# Reading an antibody interface with RfbJ

The starting design is an antibody Fv whose VH and VL loops gather around the N-terminal segment of the target, protein RfbJ from Shigella flexneri. All structures here are computed, and every verdict on binding comes from a prediction about the interface rather than a measurement.

Target sequence: MYHSFNIAVIIPCYNEQKAIAKVINDFKTNIPTASIYVFDNNSTDSTAQVAEDAGATVHSVPLKGKGNVVRRMFSDVDADIYLMVDGDDTYDASSAPEMINHLIKNQLDMVVGCRQENGDQNTYRKGHR

Starting design: VH: QVQLQESGPGLVKPSETLSLTCTVSGFSIKNRFWHWVRQAPGKGLEWLGVIFNSEITEYNTPFTSRLTISVDTSKNQFSLKLSSVTAADTAVYYCARSRAGALSHWGQGTLVTVSS VL: EIVLTQSPDFQSVTPKEKVTITCRASQSVSFLLHWYQQKPDQSPKLLIKHTDDLESGIPSRFSGSGSGTDFTLTINSLEAEDAATYYCQQSFSLPSTFGQGTKLEIK

The two are predicted to dock like this:
């Protein structure tokens, strides 16, 4: 069911050159039909280049804060479902398909912050119908 | 305004490869999902396959060994190749764009006849 | 693969009457069931998406209902221009599948 929907994986990043490629590849494996976007918050290392080489679309977000990423993703990315995840490799991408299918069944349009047990900051949006 | 138009040879010989191109205007092919659907004369609609975001393809089961869907992003086009055709492959071929699973935009269709 | 079975295959109808077409899925497709109209020598046209969501520009005499395995397209007051073949389609599972079609003719 989730494959019917255009899913954007949104990865806000600052100086994650060591982790970002693995995060991108994990989501490509677990949600093959998703488009992957890295929102680079003026990294000073190779984060942007590593993300691009791994197949993500990179957007620059010079202002700090996840609120600025959320505004930019709705402006810059046309998708049905937005899945926001951290670029530090703390999320288990294998759980994402079931979570997305569950949210679709409840007819929710979603911005979803996904964390493993070590992470926090999940954000769900109500359906906007 | 999104528009799709099929093009390619209308006649293909048995055992050869059917090749069609869908030209997309008014929208980037890098976004959304792009389908091929066919209809044999006097018959119903048959879903052939989809390409997701110019990368991932899924094909209907009978076609997995014969069908290739590909994208040329520089021309904003996607294509269908169906190998080893027979008379059973004679049909009108449609390209289409989906939005949340629904096929919201269709090309005009092009008849391909498989005949000696 | 999810098989969609439409009923009836064919119906001859008088203008102004109510028409009901059904689509039954071999297993649940949730709300991901869509309806198309195809007139002779034309491309299919999306009428209704997601069971009951009327596509922009489609007359309000068309409506959809149902859930899971049983779905209905209703034409509340048939117009002569509604003579066409109607298809249901599911996008819940790959491969996507269509019903066999329902042809409506005007008496």
């Amino acid at each position: 069911m989730y494959h019917s929907f255009n899913i954007a994986v949104i990865i806000p990043c600052y100086n994650e050159q060591k982790a970002i490629a693995k995060v991108i590849n994990d989501f490509k494996t677990n949600i093959p039909t998703a488009s992957i976007y890295v929102f680079d918050n003026n990294s000073t290392d190779s984060t942007a280049q590593v993300a691009e080489d791994a197949g993500a679309t990179v957007h620059s977000v010079p202002l700090k804060g996840k609120g600025n990423v959320v505004r930019r993703m709705f402006s810059d990315v046309d998708a049905d479902i937005y899945l926001m995840v951290d670029g530090d490799d703390t999320y288990d991408a294998s759980s994402a398909p079931e979570m997305i299918n569950h949210l679709i069944k409840n007819q929710l349009d979603m911005v979803v912050g996904c964390r493993q047990e070590n992470g926090d900051q999940n954000t769900y949006r109500k359906g906007h119908r | 305004q999104v528009q799709l138009q099929e093009s390619g040879p209308g006649l293909v010989k048995p055992s050869e490869t059917l090749s069609l191109t869908c030209t997309v205007s008014g929208f980037s092919i890098k976004n959304r999902f792009w389908h091929w659907v066919r209809q044999a004369p006097g018959k119903g609609l048959e879903w052939l396959g989809v390409i997701f975001n110019s990368e991932i393809t899924e094909y209907n089961t009978p076609f997995t060994s014969r069908l290739t869907i590909s994208v040329d992003t520089s021309k904003n086009q996607f294509s269908l190749k169906l190998s080893s055709v027979t008379a059973a492959d004679t049909a009108v071929y449609y390209c289409a764009r989906s939005r949340a699973g629904a096929l919201s935009h269709w090309g005009q269709g092009t008849l391909v006849t498989v005949s000696s | 693969e999810i098989v969609l079975t439409q009923s009836p295959d064919f119906q001859s109808v008088t203008p102004k009457e109510k028409v009901t077409i059904t689509c039954r899925a071999s297993q649940s497709v949730s709300f991901l069931l869509h309806w198309y109209q195809q007139k002779p020598d034309q491309s299919p046209k999306l009428l209704i998406k997601h069971t009951d969501d009327l596509e922009s520009g489609i007359p309000s005499r068309f409506s959809g209902s149902g859930s899971g395995t049983d779905f209905t397209l209703t034409i509340n007051s048939l117009e002569a221009e509604d003579a066409a073949t109607y298809y249901c389609q599911q996008s819940f599972s790959l491969p996507s599948t269509f019903g066999q079609g329902t042809k409506l003719e005007i008496k």

Numbering is sequential along each chain. VH Phe33 and Ala100 and VL Phe31 and Leu32 surround target Phe5, while VH Gly101 and VL Ser91 hydrogen-bond to target Ser4. Further out, VH Phe52 rests against target His3 and Thr33, VH Asn53 hydrogen-bonds to target Thr33 and Ser35, and VH Arg32 forms salt bridges with target Asp78 and Asp80. This design is the first incumbent, the best so far, on which each mutant is built.

## VH Phe33 to Met, Phe52 to Thr; VL Phe31 to Arg, Ser93 to His

Relative to the incumbent, these changes greatly weaken the predicted association. The mutant cannot be placed reliably on the target. Removing three aromatic rings from the interface is a plausible cause.

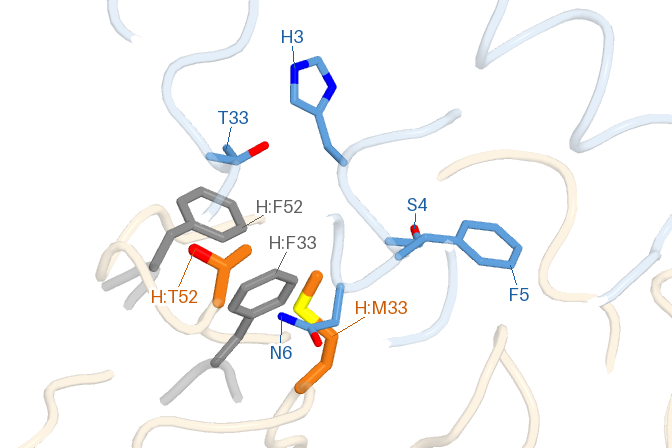
VH Phe33 to Met and Phe52 to Thr near target His3, Phe5 and Thr33, with old side chains gray, new ones orange and target residues blue. The close-ups each come from a single predicted structure, whose polar contacts are dashed; the text counts only contacts that most of the models share.

## VH Phe52 to Tyr, Gly101 to Ala; VL Ser96 to Trp

If tested, this mutant is expected to fall behind the incumbent. VL Trp96 reaches target Ser4, but VH Ala100 and VL Phe31 lose target Phe5. The bulky indole may disturb its neighbours, though it is not tested alone.

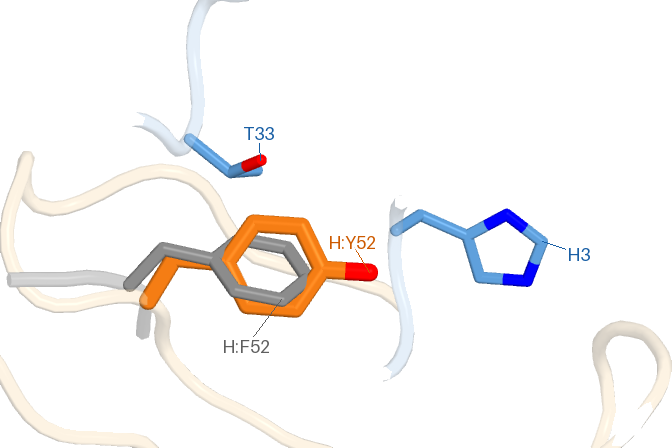
VH Phe52 to Tyr beside target His3 and Thr33.

## VH Phe33 to His, Phe52 to Tyr; VL Ser30 to Ile, Phe31 to Tyr

The prediction for this set is enhanced binding, and it becomes the incumbent. VL Tyr31 gives up target Phe5 but hydrogen-bonds to the backbone of target Ile104, which a phenylalanine side chain cannot do. VL His50 now meets target Phe5. The new hydrogen bond may help, but credit belongs to the whole set.

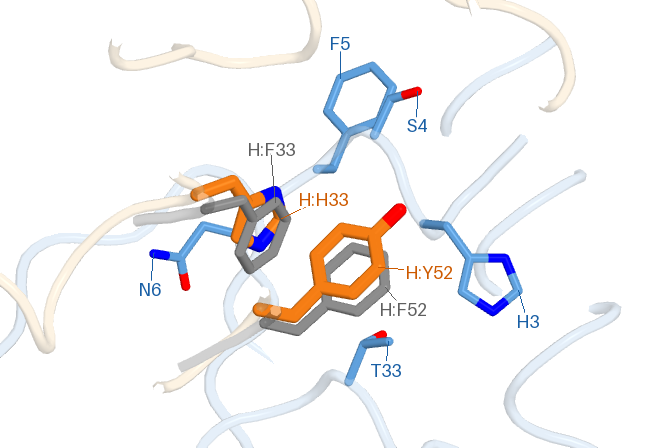
VH Phe33 to His and Phe52 to Tyr near target His3, Phe5, Asn6 and Thr33.

## VH His33 to Phe

This reversion is predicted to bind about as tightly as the incumbent, so VH His33 stays. Both rings lie against target Phe5 and Asn6, suggesting that either serves and that histidine alone does not explain the preceding gain.

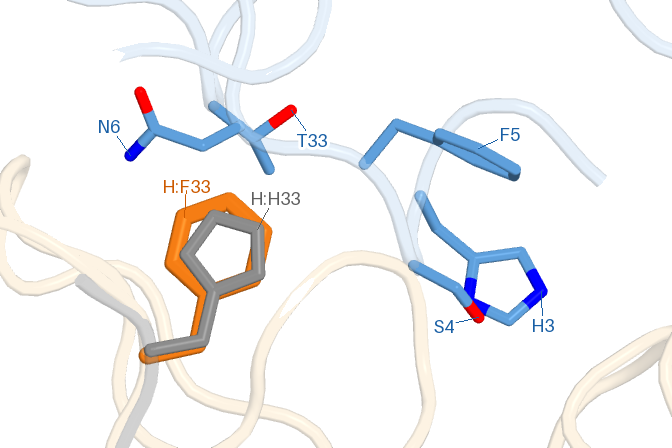
VH His33 to Phe beside target Ser4, Phe5 and Asn6.

## VH Phe27 to Arg, His33 to Asn, Ile56 to Tyr, Gly101 to Trp

For predicted binding, this combination is severely detrimental. No dependable pose emerges. The backbone of VH Gly101 normally bonds to target Ser4, so tryptophan may not fit there.

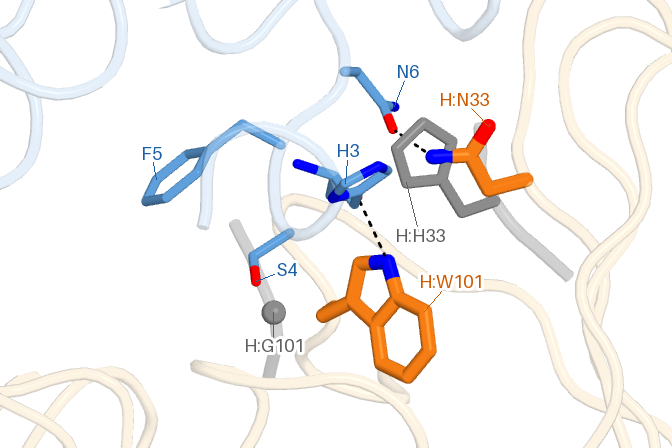
VH His33 to Asn and Gly101 to Trp near target Ser4, Phe5 and Asn6.

## VH Tyr52 to Leu, Ile56 to Leu, Ala102 to Gly; VL Ser91 to Asn

Compared with the incumbent, these changes weaken the modelled association. VH Leu52 keeps target Thr33 but loses target His3, perhaps for want of a broad ring. The hydrogen bond from VH Asn53 to target Ser35 also disappears.

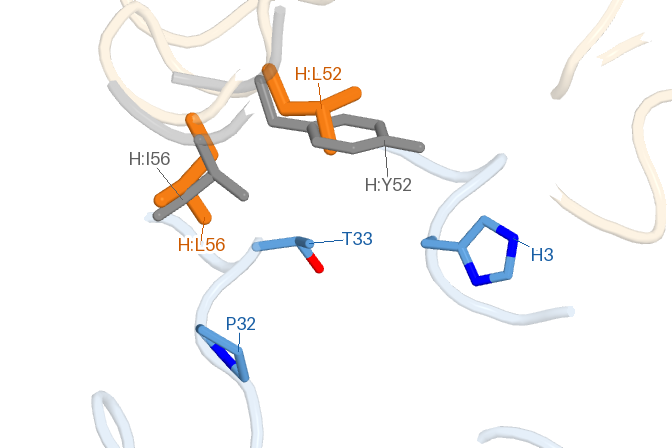
VH Ile56 to Leu and Tyr52 to Leu beside target His3, Pro32 and Thr33.

## VH His33 to Phe, Tyr52 to Phe, Thr57 to Ile; VL Phe92 to Tyr

In a test, this mutant is expected to trail the incumbent. Contact between VH position 52 and target His3 goes again, as does the bond from VH Asn53 to target Ser35. VL His50 also leaves target Phe5. Even largely conservative changes can shift contacts elsewhere.

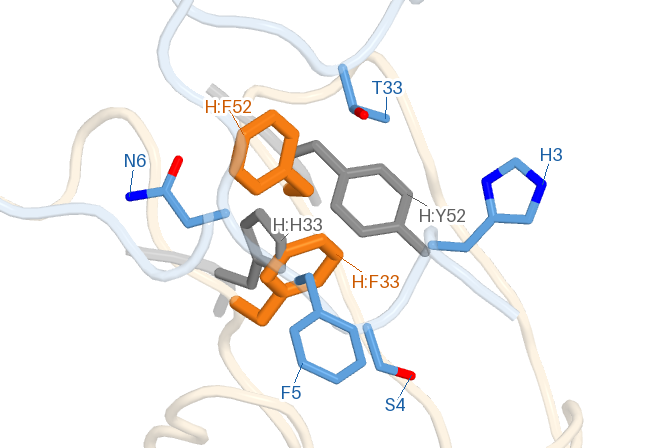
VH His33 to Phe and Tyr52 to Phe near target His3, Phe5 and Thr33.

## VH Ala100 to Gly, Gly101 to Ala; VL Pro95 to Arg

The prediction here is no effect on binding, and the incumbent stays. VH position 100 loses its methyl contact with target Phe5, while VH Ala101 gains packing against target Ser4 and Phe5. The effects may cancel.

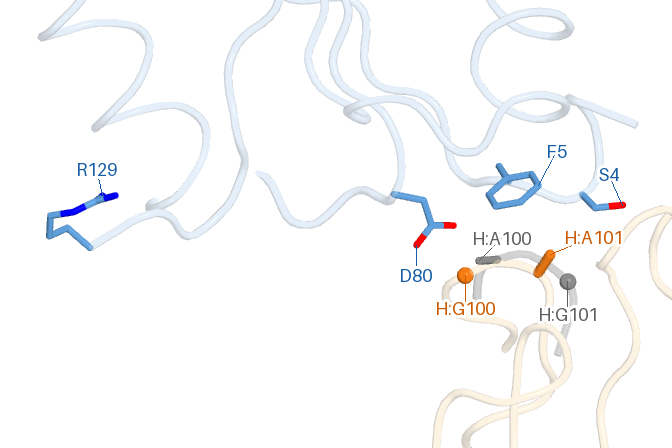
VH Ala100 to Gly and Gly101 to Ala beside target Ser4, Phe5 and Asp80.

## VH His33 to Phe; VL Tyr31 to Asp, Phe92 to Glu

As modelled, this mutant probably binds less tightly than the incumbent. VL Asp31 loses both the hydrogen bond and the packing with target Ile104. VL Glu92 makes backbone hydrogen bonds but no longer packs against target Met1. Carboxylates seem poor partners for these nonpolar residues.

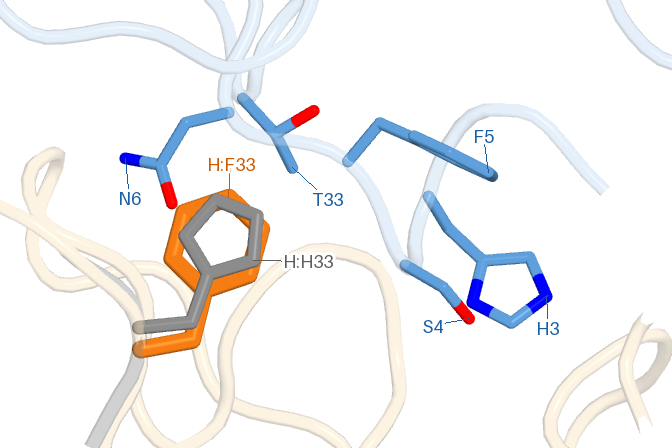
VH His33 to Phe near target Ser4, Phe5 and Asn6.

## VH Asn31 to Tyr, His33 to Asn, Asn53 to Leu; VL Ser91 to His

As far as computed binding goes, this set is detrimental. VH Tyr31 spreads over target Tyr37 and Asp76 through Asp78, but VH Asn33 loses target Phe5. VH Leu53 also forfeits hydrogen bonds to target Thr33, Ala34 and Ser35. The added surface apparently cannot repay these losses.

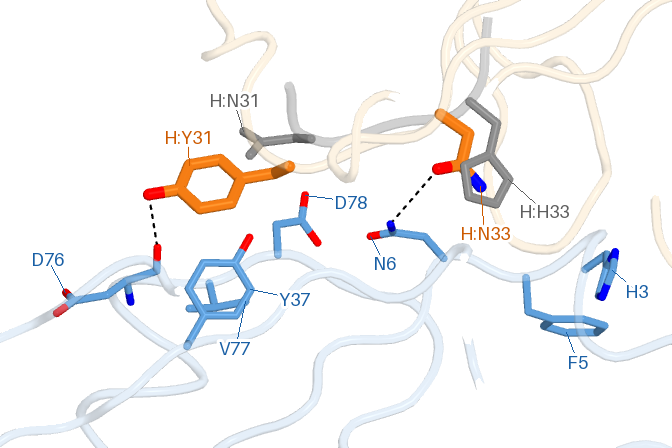
VH Asn31 to Tyr and His33 to Asn near target Phe5, Asn6, Tyr37 and Asp76.

## VH Phe27 to Lys, Arg32 to Asp, Ala100 to Met

Relative to the incumbent, these changes strengthen the predicted association, and all are carried forward. VH Met100 keeps target Phe5 and Asp80 and extends to target Met110, plausibly improving nonpolar packing. Yet VH Asp32 gives up the salt bridges and puts a negative charge near target Asp78. The contacts do not explain why that is tolerated.

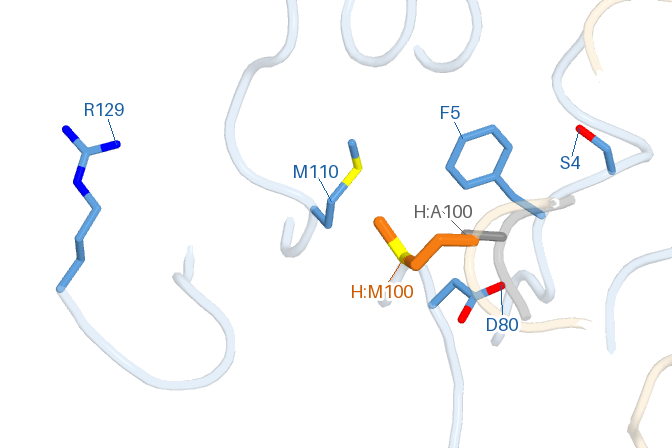
VH Ala100 to Met beside target Phe5, Asp80 and Met110.

## VH Asn31 to Leu, Arg99 to Tyr, Met100 to Trp; VL Ser91 to Thr

If tested, this mutant is expected to come out behind the incumbent. VH Leu31 loses hydrogen bonds to target Ser35 and Tyr37, and VH Arg97 and position 99 both lose salt bridges to target Asp78. VH Trp100 reaches target Arg125 through Gly127, apparently without making up the difference.

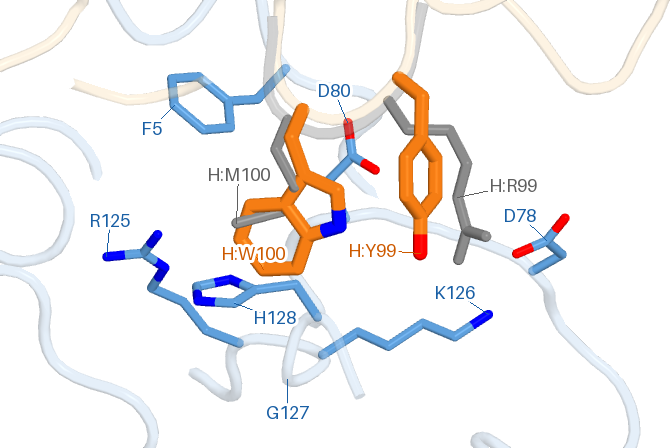
VH Met100 to Trp and Arg99 to Tyr near target Phe5, Asp78, Asp80 and Lys126.

## VH Lys27 to Phe, Met100 to Asn, Gly101 to Ala; VL Tyr31 to Phe

The prediction is sharply reduced binding, with no trustworthy pose to inspect. VL Phe31 lacks a hydroxyl to offer target Ile104, and VH Asn100 is shorter and more polar than methionine. Either might contribute.

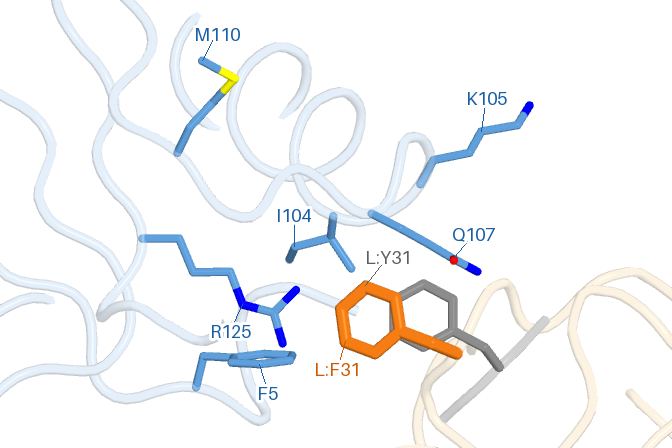
VL Tyr31 to Phe near target Ile104, Lys105 and Gln107.

## VH Gly101 to Ala

This mutant is predicted to bind more tightly than the incumbent and replaces it. Alanine trades a backbone hydrogen bond with target Ser4 for packing against target Ser4 and Phe5, probably filling a small gap. Made alone, the change shows a benefit that was hidden or absent in earlier combinations.

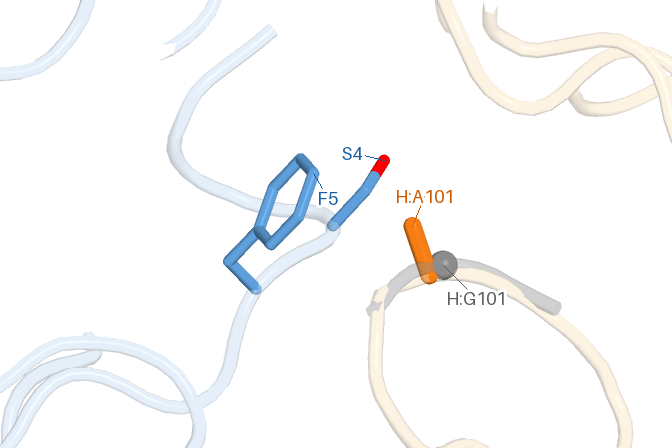
VH Gly101 to Ala beside target Ser4 and Phe5.

## VH Asn31 to His, Asp32 to Leu, Ser98 to Tyr; VL Ser91 to His

For modelled binding, these changes are strongly detrimental. VH Leu32 removes the like charge near target Asp78, but VH Arg99 loses its salt bridge there. VH Tyr98 and VL His91 both press on target Ser4, while VH His33 loses target Phe5 and VH Tyr52 loses target His3. Crowding is a reasonable inference.

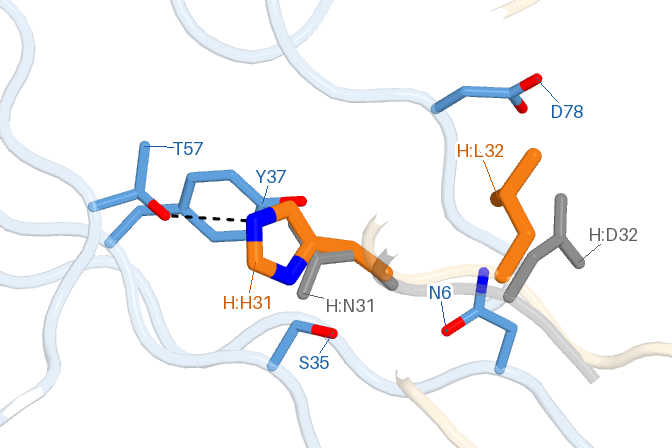
VH Asn31 to His and Asp32 to Leu near target Ser35, Tyr37, Thr57 and Asp78.

## VH Met100 to Asn

Against the incumbent, this change slightly weakens the predicted association. Asparagine keeps the backbone hydrogen bond to target Asp80 but loses target Phe5, suggesting a modest contribution from methionine's nonpolar contact.

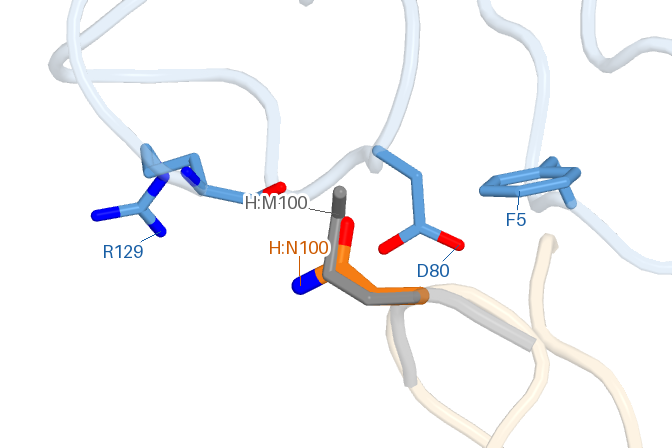
VH Met100 to Asn beside target Phe5 and Asp80.

## VH Lys27 to Phe, Asn31 to Leu, Ala101 to Gly; VL Asp53 to Glu

In a test, this mutant is expected to fall far behind the incumbent. VH Leu31 again loses target Ser35 and Tyr37, and VH Gly101 surrenders the methyl packing against target Ser4 and Phe5. These losses may add up, since the other two positions have little or no target contact.

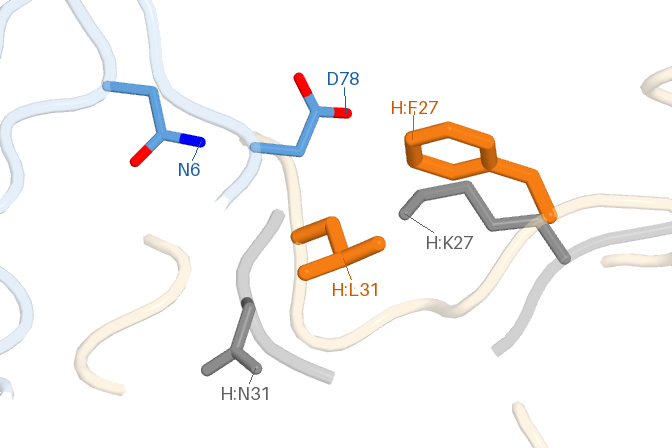
VH Asn31 to Leu and Lys27 to Phe near target Asn6 and Asp78, with the old binder overlaid on the new pose.

## What RfbJ wants from a binder

The best design overall is the one produced by the lone VH Gly101 to Ala change, and it is predicted to bind far better than the start, with a confidently modelled interface. It carries VH Lys27, Asp32, His33, Tyr52, Met100 and Ala101, with VL Ile30 and Tyr31.

Final design: VH: QVQLQESGPGLVKPSETLSLTCTVSGKSIKNDHWHWVRQAPGKGLEWLGVIYNSEITEYNTPFTSRLTISVDTSKNQFSLKLSSVTAADTAVYYCARSRMAALSHWGQGTLVTVSS VL: EIVLTQSPDFQSVTPKEKVTITCRASQSVIYLLHWYQQKPDQSPKLLIKHTDDLESGIPSRFSGSGSGTDFTLTINSLEAEDAATYYCQQSFSLPSTFGQGTKLEIK

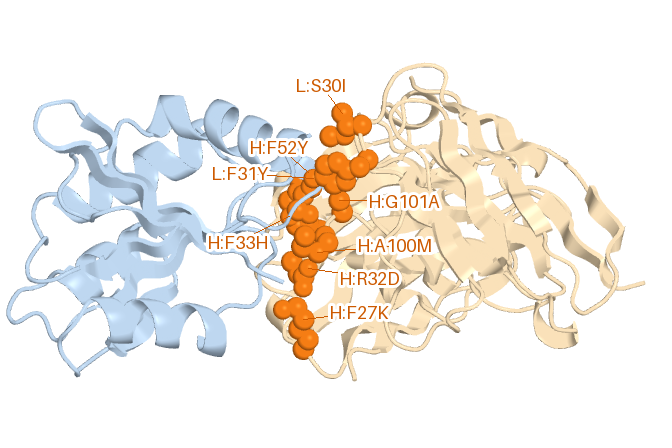
The final complex, with the target pale blue, the binder pale orange and side chains that differ from the start as orange spheres.

The predictions favor close packing around target Ser4 and Phe5. Single changes give the clearest evidence: in VH, alanine over glycine at 101, methionine slightly over asparagine at 100, and either histidine or phenylalanine at 33. VL Leu32 and His50 complete this cluster.

Around it, on the weaker evidence of combined changes, they favor hydrogen-bonding amides at VH Asn31 and Asn53 near target Ser35, and positive VH Arg97 and Arg99 facing target Asp78. They also favor rings at VH Tyr52 against target His3, VL Tyr31 against target Ile104, and VL Phe92 against target Met1.

They disfavor combinations that bring bulk near target Ser4, replace those amides with leucine, or exchange interface rings for small or charged side chains. Added contacts are no guarantee of better predicted binding when established ones are lost.